A site that mixes exposed backbone, small nonpolar patches and charged side chains asks a binder to replace bound water with hydrogen bonds while covering hydrophobic surface. Such a site, on a DUF302 domain-containing protein from Alphaproteobacteria, was the target of a 75-residue minibinder. All structures and binding outcomes described here were predicted by computer rather than measured.

Target sequence: MQVIPSSQSFDKLVESLKTAIASHKMGLVTQACGSCGAKAQGYDIPGNFVAGVFRNDFARRLFAIHVPAGIEAPIRFYVTENADGTATLTYRLPSAIFAAYEVPALAPLGTELDEIFTAITKDAVK

Starting binder: SRRLTRAEFERVLRRFRSKYADQFRSSLEAQFFPDGPTEADLEMMERQNGPEQMSPEEYAAFREFMRLLREALAQ

Predicted complex (target, then binder):
Amino acid sequence: MQVIPSSQSFDKLVESLKTAIASHKMGLVTQACGSCGAKAQGYDIPGNFVAGVFRNDFARRLFAIHVPAGIEAPIRFYVTENADGTATLTYRLPSAIFAAYEVPALAPLGTELDEIFTAITKDAVK
Amino acid sequence: SRRLTRAEFERVLRRFRSKYADQFRSSLEAQFFPDGPTEADLEMMERQNGPEQMSPEEYAAFREFMRLLREALAQ
């Protein structure tokens, strides 16, 4: 599991992440702001945000190799607010996610996606 | 089903001047191109992306973007 602290505020890191996803030609196709939803219900909790990252060509390769691993798409980034007002970006490497299925043909796809997710992370937290 | 063409999509993007434009472009491209989204695809996307998931500013931009896409698709 990759856990990357950032000096950015929660809101700024979320914004930077969304920008990085788009600049790397990936789709932000699901998002869930747990802290936003809690606030709408009258509860103040630390920032909590999940982004689902997708691209159909990668998904079709994934399905063609091993349909059950399709449950992993969209692969998620997780942003949480720290007690000091900074935020943390968390994700699992696609290769690590796919390795659990013990299907060797998934490994090249996992490695390719690792490169993209690592690049998105580097841009999001800088 | 009628699909939004690349040309129609690009025309919408030229009209949609928002700081969220690149994010929304990438999301549509990642999900639905090269074939293009149908009306059902856009409807699903609207249901999955409600006001609780993003800031009011982003949600307003998203709603306007979806309105323009559906308008283009209806022609």

The starting binder met the target through helix 2, a later loop and helix 4. Each variant was made from, and compared with, the best design so far, called the template. All mutations refer to the binder.

The first variant, p.Gln23Leu with p.Ala30Phe and p.Glu58Asp, scored far below the template. Binder Ala30 had rested against target Arg55 and shared a backbone hydrogen bond with target Asn56. A phenyl ring may have crowded this approach, but the variant could not be reliably placed, leaving the cause uncertain.

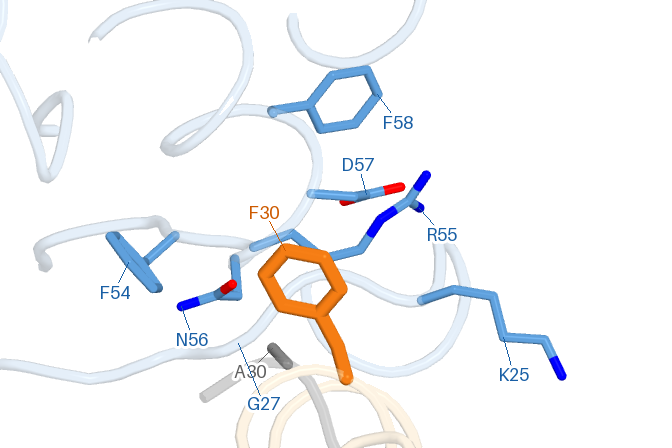
The p.Ala30Phe mutation overlaid on the template's pose near target Arg55 and Asn56, with the old side chain gray, the new one orange and target residues blue. These views use one predicted model apiece and draw its polar contacts as dashes; the text goes by what most predictions agree on, which may be fewer bonds.

Combining p.Asp22Val, p.Gln23Ile and p.Ser26Tyr was predicted to impair binding severely, and no credible complex emerged. Binder Ser26 had hydrogen-bonded to the backbone of target Met26, a short reach that tyrosine probably could not reproduce. The new β-branched residues may also have strained helix 2.

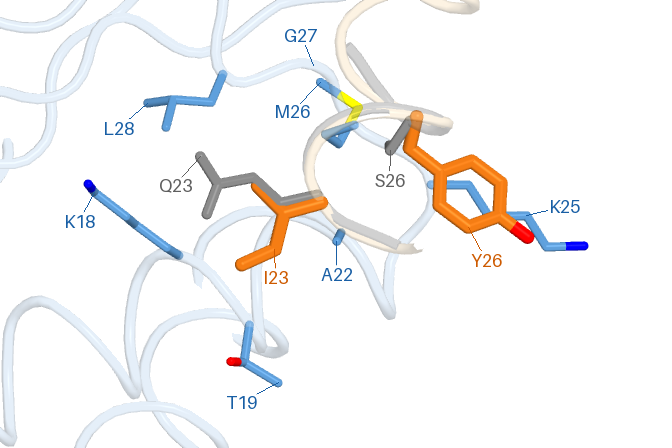
Mutations p.Ser26Tyr and p.Gln23Ile beside target Lys18, Ala22, Met26 and Leu28.

The pair p.Ala30Gln and p.Gln31Leu was computed to be unfavorable. Binder Gln30 newly reached target Gly27 and Phe54, whereas binder Leu31 kept target Val29 but lost Phe54. Binder Ser26 also lost its packing and hydrogen bond, suggesting that the helix had shifted.

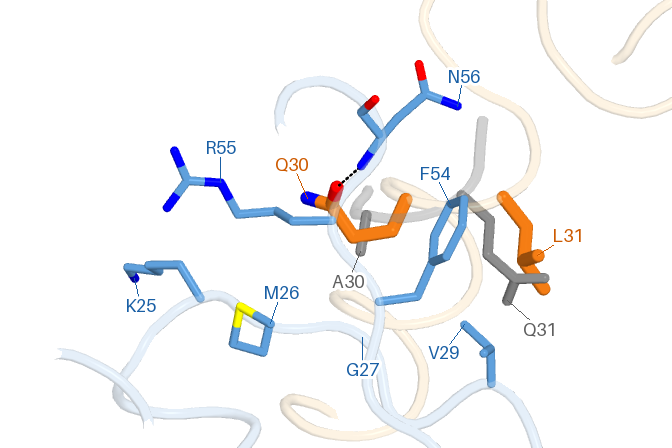
Mutations p.Ala30Gln and p.Gln31Leu near target Val29, Phe54 and Arg55.

With p.Ser26Ala and p.Glu58Gln, predicted affinity was much lower and the binding mode was unresolved. Alanine lacked the hydroxyl suited to the backbone of target Met26, and glutamine lacked the charge for a salt bridge with target Lys18. Either loss could have mattered.

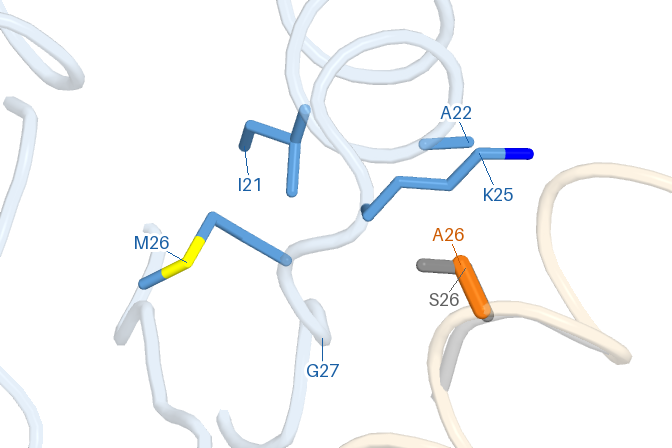
The p.Ser26Ala site beside target Ala22 and Met26.

The variant carrying p.Gln23Ala and p.Ser27Gln scored far below the template and found no dependable placement. Binder Gln23 had lain against target Lys18 and Leu28, while binder Ser27 had hydrogen-bonded to that leucine's backbone. Alanine presumably covered too little surface, and glutamine may have been too long.

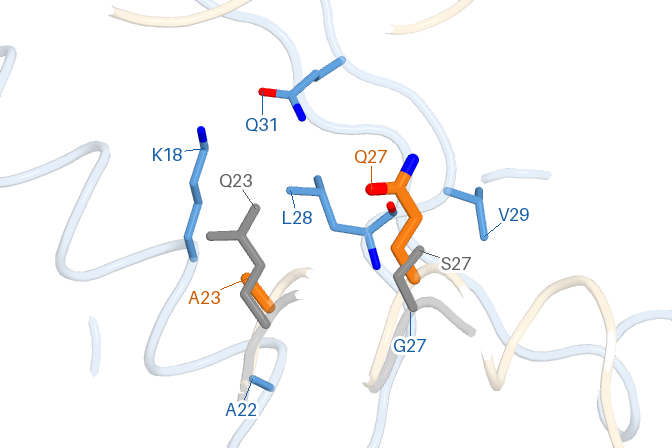
Mutations p.Ser27Gln and p.Gln23Ala near target Lys18 and Leu28.

Together, p.Ser27Asn, p.Gln53Glu and p.Glu58Leu were computed to be strongly unfavorable. The replaced residues had hydrogen-bonded to the backbone of target Leu28 and Gln31 and paired with target Lys18. Leucine could not keep that salt bridge, but without a trustworthy structure the effects remained conjectural.

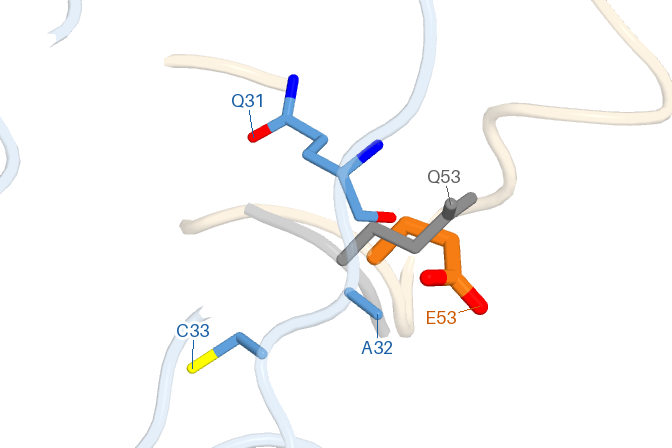
The p.Gln53Glu mutation overlaid on the template's pose near target Gln31, Ala32 and Cys33.

Combining p.Gln23Leu, p.Gln53Leu and p.Glu58Asp was predicted to improve binding, and this variant became the template. Binder Leu23 added target Ala22 to the packing against Lys18 and Leu28, a largely aliphatic surface suited to leucine. Binder Leu53 left target Gln31, touching target Ala32 and pairing backbone to backbone with target Cys33. Binder Asp58 preserved the salt bridge. Because the first variant had shared two of these mutations, its result probably reflected binder Phe30, the absence of binder Leu53, or both.

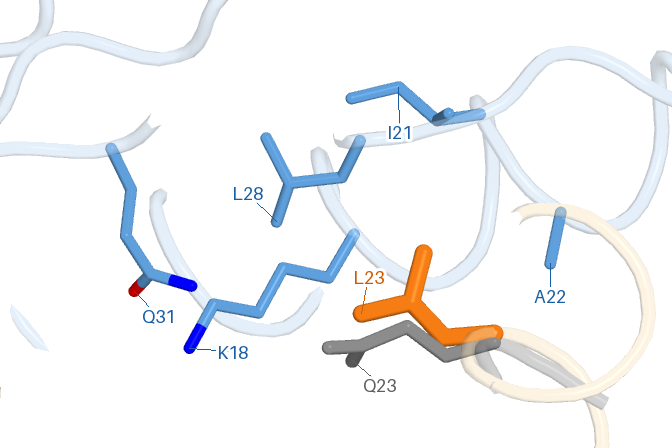
The p.Gln23Leu site among target Lys18, Ala22 and Leu28.

For p.Ala30Glu with p.Asn49Leu, predicted affinity was far lower, and no convincing complex formed. Binder Asn49 had only grazed target Val29 and Gln31. Glutamate may have disturbed the close backbone pairing at binder position 30, despite the nearby positive charge of target Arg55.

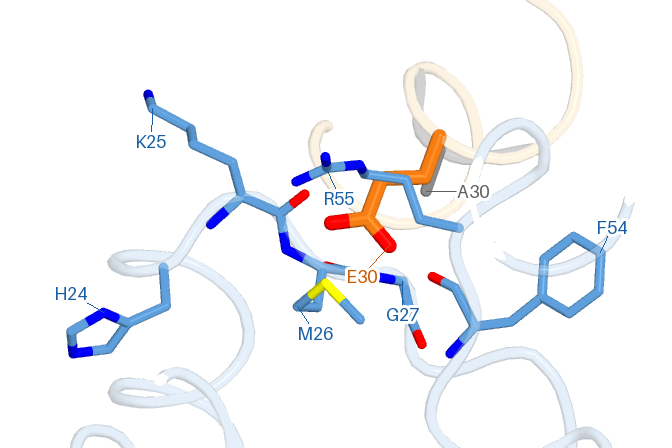
The p.Ala30Glu mutation overlaid on the template's pose near target Lys25, Phe54 and Arg55.

The pair p.Asn49Ala and p.Ser55Met scored above the template, and both were carried forward. Binder Ser55 had scarcely reached target Cys36, whereas methionine lay against target Phe10, Asp11, Val14 and Cys33. Its flexible, nonpolar chain plausibly suited this mostly hydrophobic patch, although its effect was not separated from that of binder Ala49, which made no lasting contact. Binder Tyr20 also gained packing and a hydrogen bond with target Glu15, while binder Leu53 lost target Ala32.

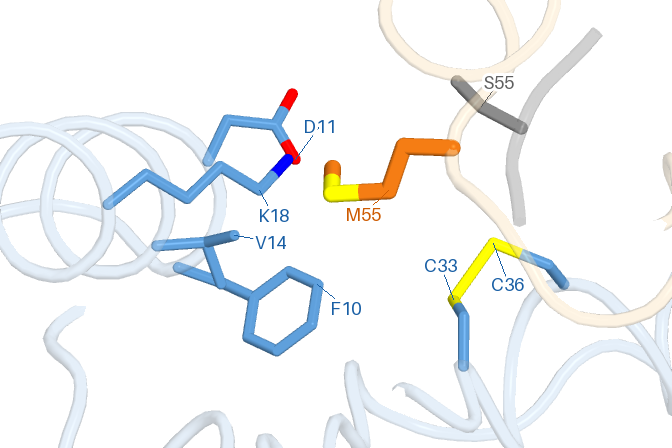
The p.Ser55Met site among target Phe10, Asp11, Val14 and Cys33.

Introducing p.Leu53Tyr and p.Met54Glu was computed to be highly unfavorable. Both positions kept their contacts, with target Cys33 and Gln31 respectively, but binder Met55 lost target Val14. The added bulk or charge may have unsettled the loop, though the contacts hardly explained so large a drop.

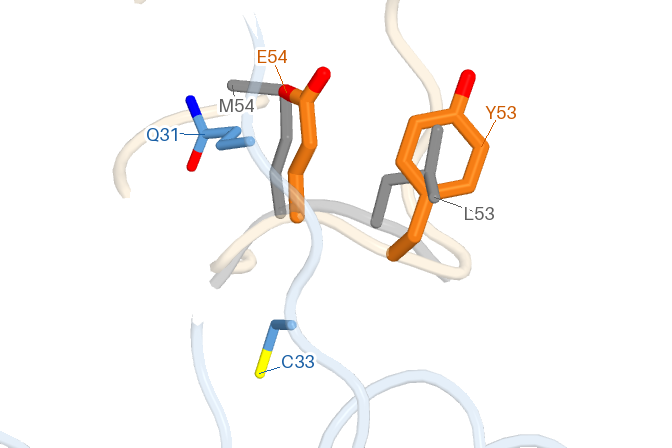
Mutations p.Leu53Tyr and p.Met54Glu beside target Gln31 and Cys33.

The variant with p.Ser26Thr, p.Ala30Trp and p.Glu52Ser scored far below the template. Threonine preserved serine's contacts and tryptophan added packing on target Asn56, but binder Ser52 lost target Ala40. Binder Gln31 also left target Val29 and Phe54, and binder Met55 left target Val14. New contacts with target Ile21 and Phe49 apparently did not compensate.

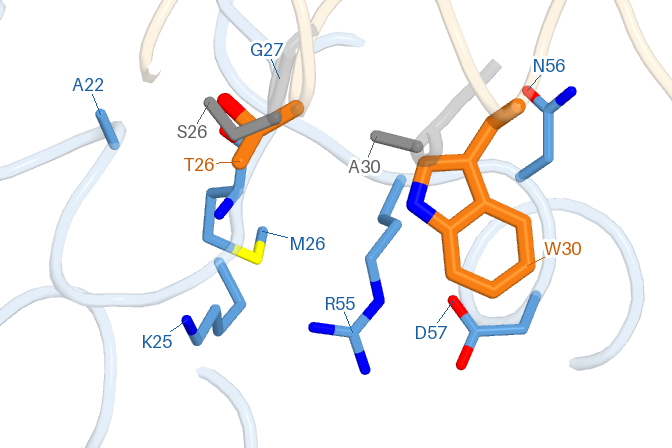
Mutations p.Ser26Thr and p.Ala30Trp near target Met26, Arg55 and Asn56.

Pairing p.Gln31Asp with p.Asp58Glu was predicted to impair binding greatly. Binder Glu58 kept the salt bridge and added a hydrogen bond to target Gln31. Binder Asp31, however, gave up the packing on target Val29 and Phe54, a nonpolar surface probably ill suited to a short carboxylate. Binder Tyr20 and Ser26 also lost target Glu15 and Lys25, respectively.

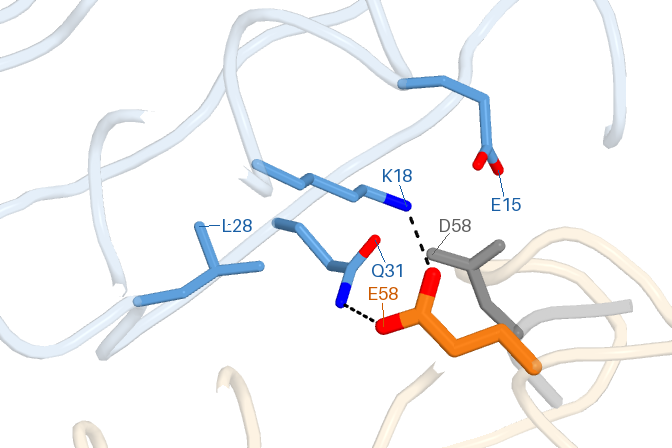
The p.Asp58Glu site near target Glu15, Lys18 and Gln31.

With p.Ala30Gln, p.Gln31Tyr and p.Met54Tyr, predicted affinity was much lower. Binder Gln30 hydrogen-bonded to the backbone of target Asn56 and Asp57, and binder Tyr54 stayed on target Gln31. Binder Tyr31 abandoned target Val29 and Phe54 for Asn56, and binder Ser26 lost target Ala22. Extra hydrogen bonds thus did not guarantee a better prediction.

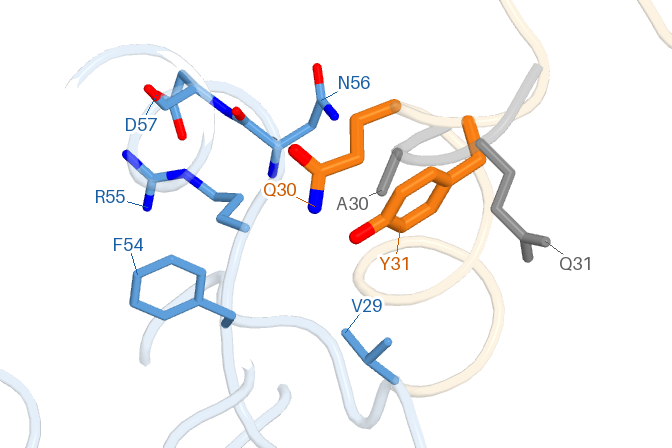
Mutations p.Ala30Gln and p.Gln31Tyr near target Phe54, Asn56 and Asp57, with the template overlaid on the variant's pose.

Together, p.Leu23Lys and p.Leu53Glu were computed to be very unfavorable, leaving the binder without a reliable position. Both exchanged a leucine for a charge. Binder Lys23 may have been repelled by target Lys18, and binder Glu53 may have disturbed the backbone pairing with target Cys33.

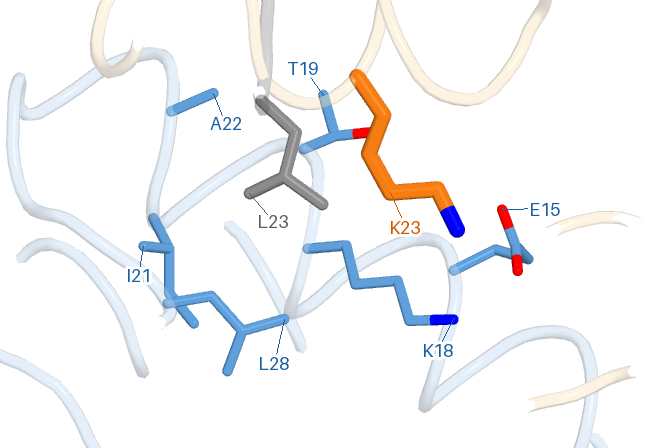
The p.Leu23Lys mutation overlaid on the template's pose near target Lys18, Ala22 and Leu28.

The combination of p.Ser27His and p.Glu52Tyr scored far below the template. Histidine retained the hydrogen bond to target Leu28, while its packing moved from target Gly27 to Leu28 and Val29. Tyrosine still touched target Ala40 but lost the backbone bond to target Gly37. Binder Gln31 and Met55 lost target Phe54 and Val14, respectively, suggesting that the larger rings had displaced their neighbors.

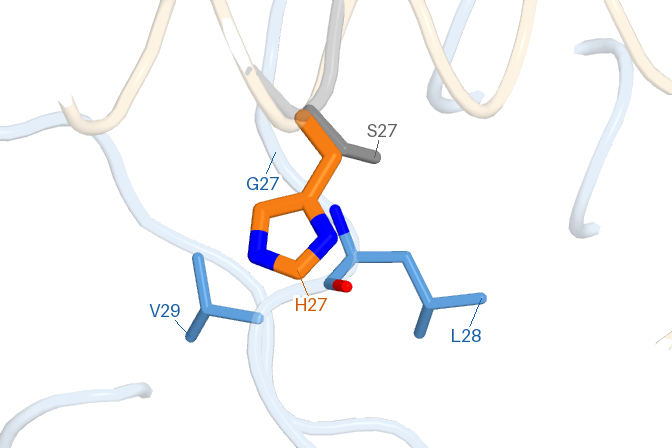
The p.Ser27His site along target Gly27, Leu28 and Val29.

Introducing p.Leu23Val, p.Ser26Trp and p.Gln48Ile was predicted to impair binding sharply. The shorter valine reached only target Lys18, tryptophan forfeited the hydrogen bond to target Met26, and isoleucine lost a marginal contact with target Val29. Packing on target Phe54 and Val14 also suffered, apparently outweighing new hydrogen bonds to target Asn56.

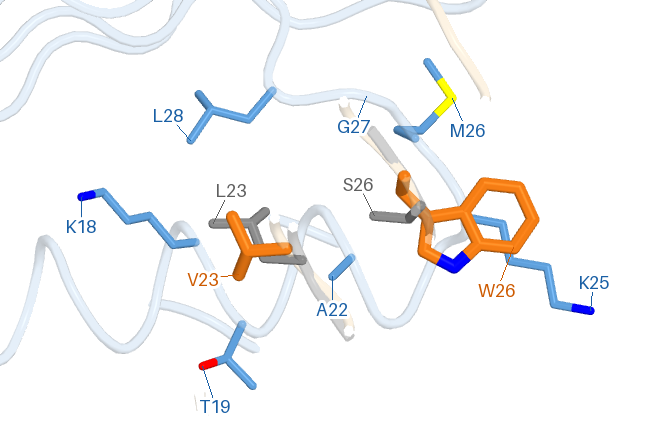
Mutations p.Ser26Trp and p.Leu23Val near target Lys18, Ala22 and Lys25.

For p.Lys19Thr, p.Gln31Trp and p.Asp58Arg, predicted affinity was far lower, with no well-defined complex. Binder Lys19 and Asp58 had formed salt bridges with target Glu15 and Lys18. Removing both, placing arginine near a lysine, and crowding target Val29 with tryptophan could each have contributed.

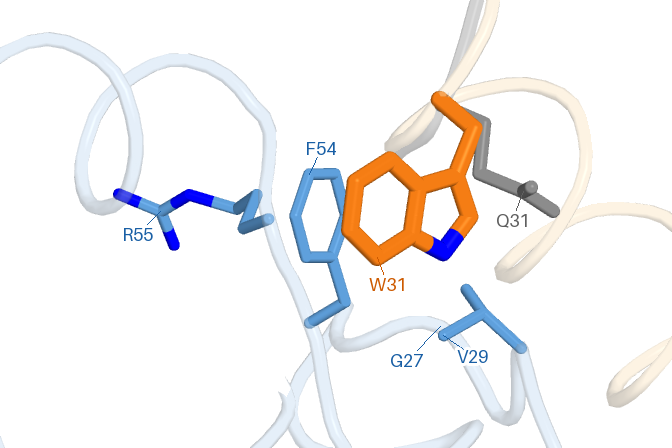
The p.Gln31Trp mutation overlaid on the template's pose near target Val29 and Phe54.

The pair p.Gln31Tyr and p.Met54Tyr was computed to be strongly unfavorable. Both tyrosines kept their predecessors' contacts, and new hydrogen bonds formed to target Gln31. Binder Met55 traded target Val14 for Phe49, but otherwise the contacts offered little explanation.

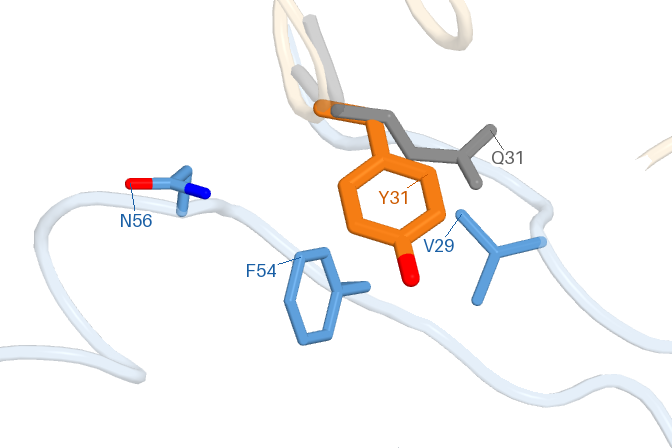
The p.Gln31Tyr site beside target Val29, Phe54 and Asn56.

The best design overall carried p.Gln23Leu, p.Asn49Ala, p.Gln53Leu, p.Ser55Met and p.Glu58Asp. It scored far above the starting binder, and its interface was modelled with confidence.

Final binder: SRRLTRAEFERVLRRFRSKYADLFRSSLEAQFFPDGPTEADLEMMERQAGPELMMPEDYAAFREFMRLLREALAQ

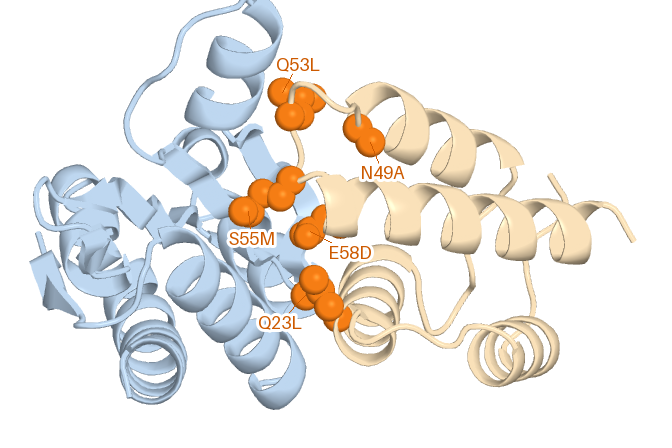
The final complex, with the target pale blue, the binder pale orange and the side chains that differ from the start as orange spheres.

The predictions favored aliphatic side chains on the target's nonpolar patches: binder Leu23 against target Ala22 and Leu28, and binder Met55 against target Phe10 and Val14. Where helix 2 approached the target backbone, they favored the small binder residues Ser26, Ser27 and Ala30, followed by neutral Gln31 over target Val29 and Phe54. Binder Glu52 and Leu53 paired with the backbone of target Gly37 and Cys33, and binder Met54 covered target Gln31. Complementary polar groups completed the interface, with binder Lys19 and Tyr20 meeting target Glu15 and binder Asp58 meeting target Lys18. Although no mutation was tested alone, the predictions argued against enlarging binder positions 26, 27 and 30, replacing binder Gln31 or Met54, charging positions 23 and 53, or removing the acid at position 58.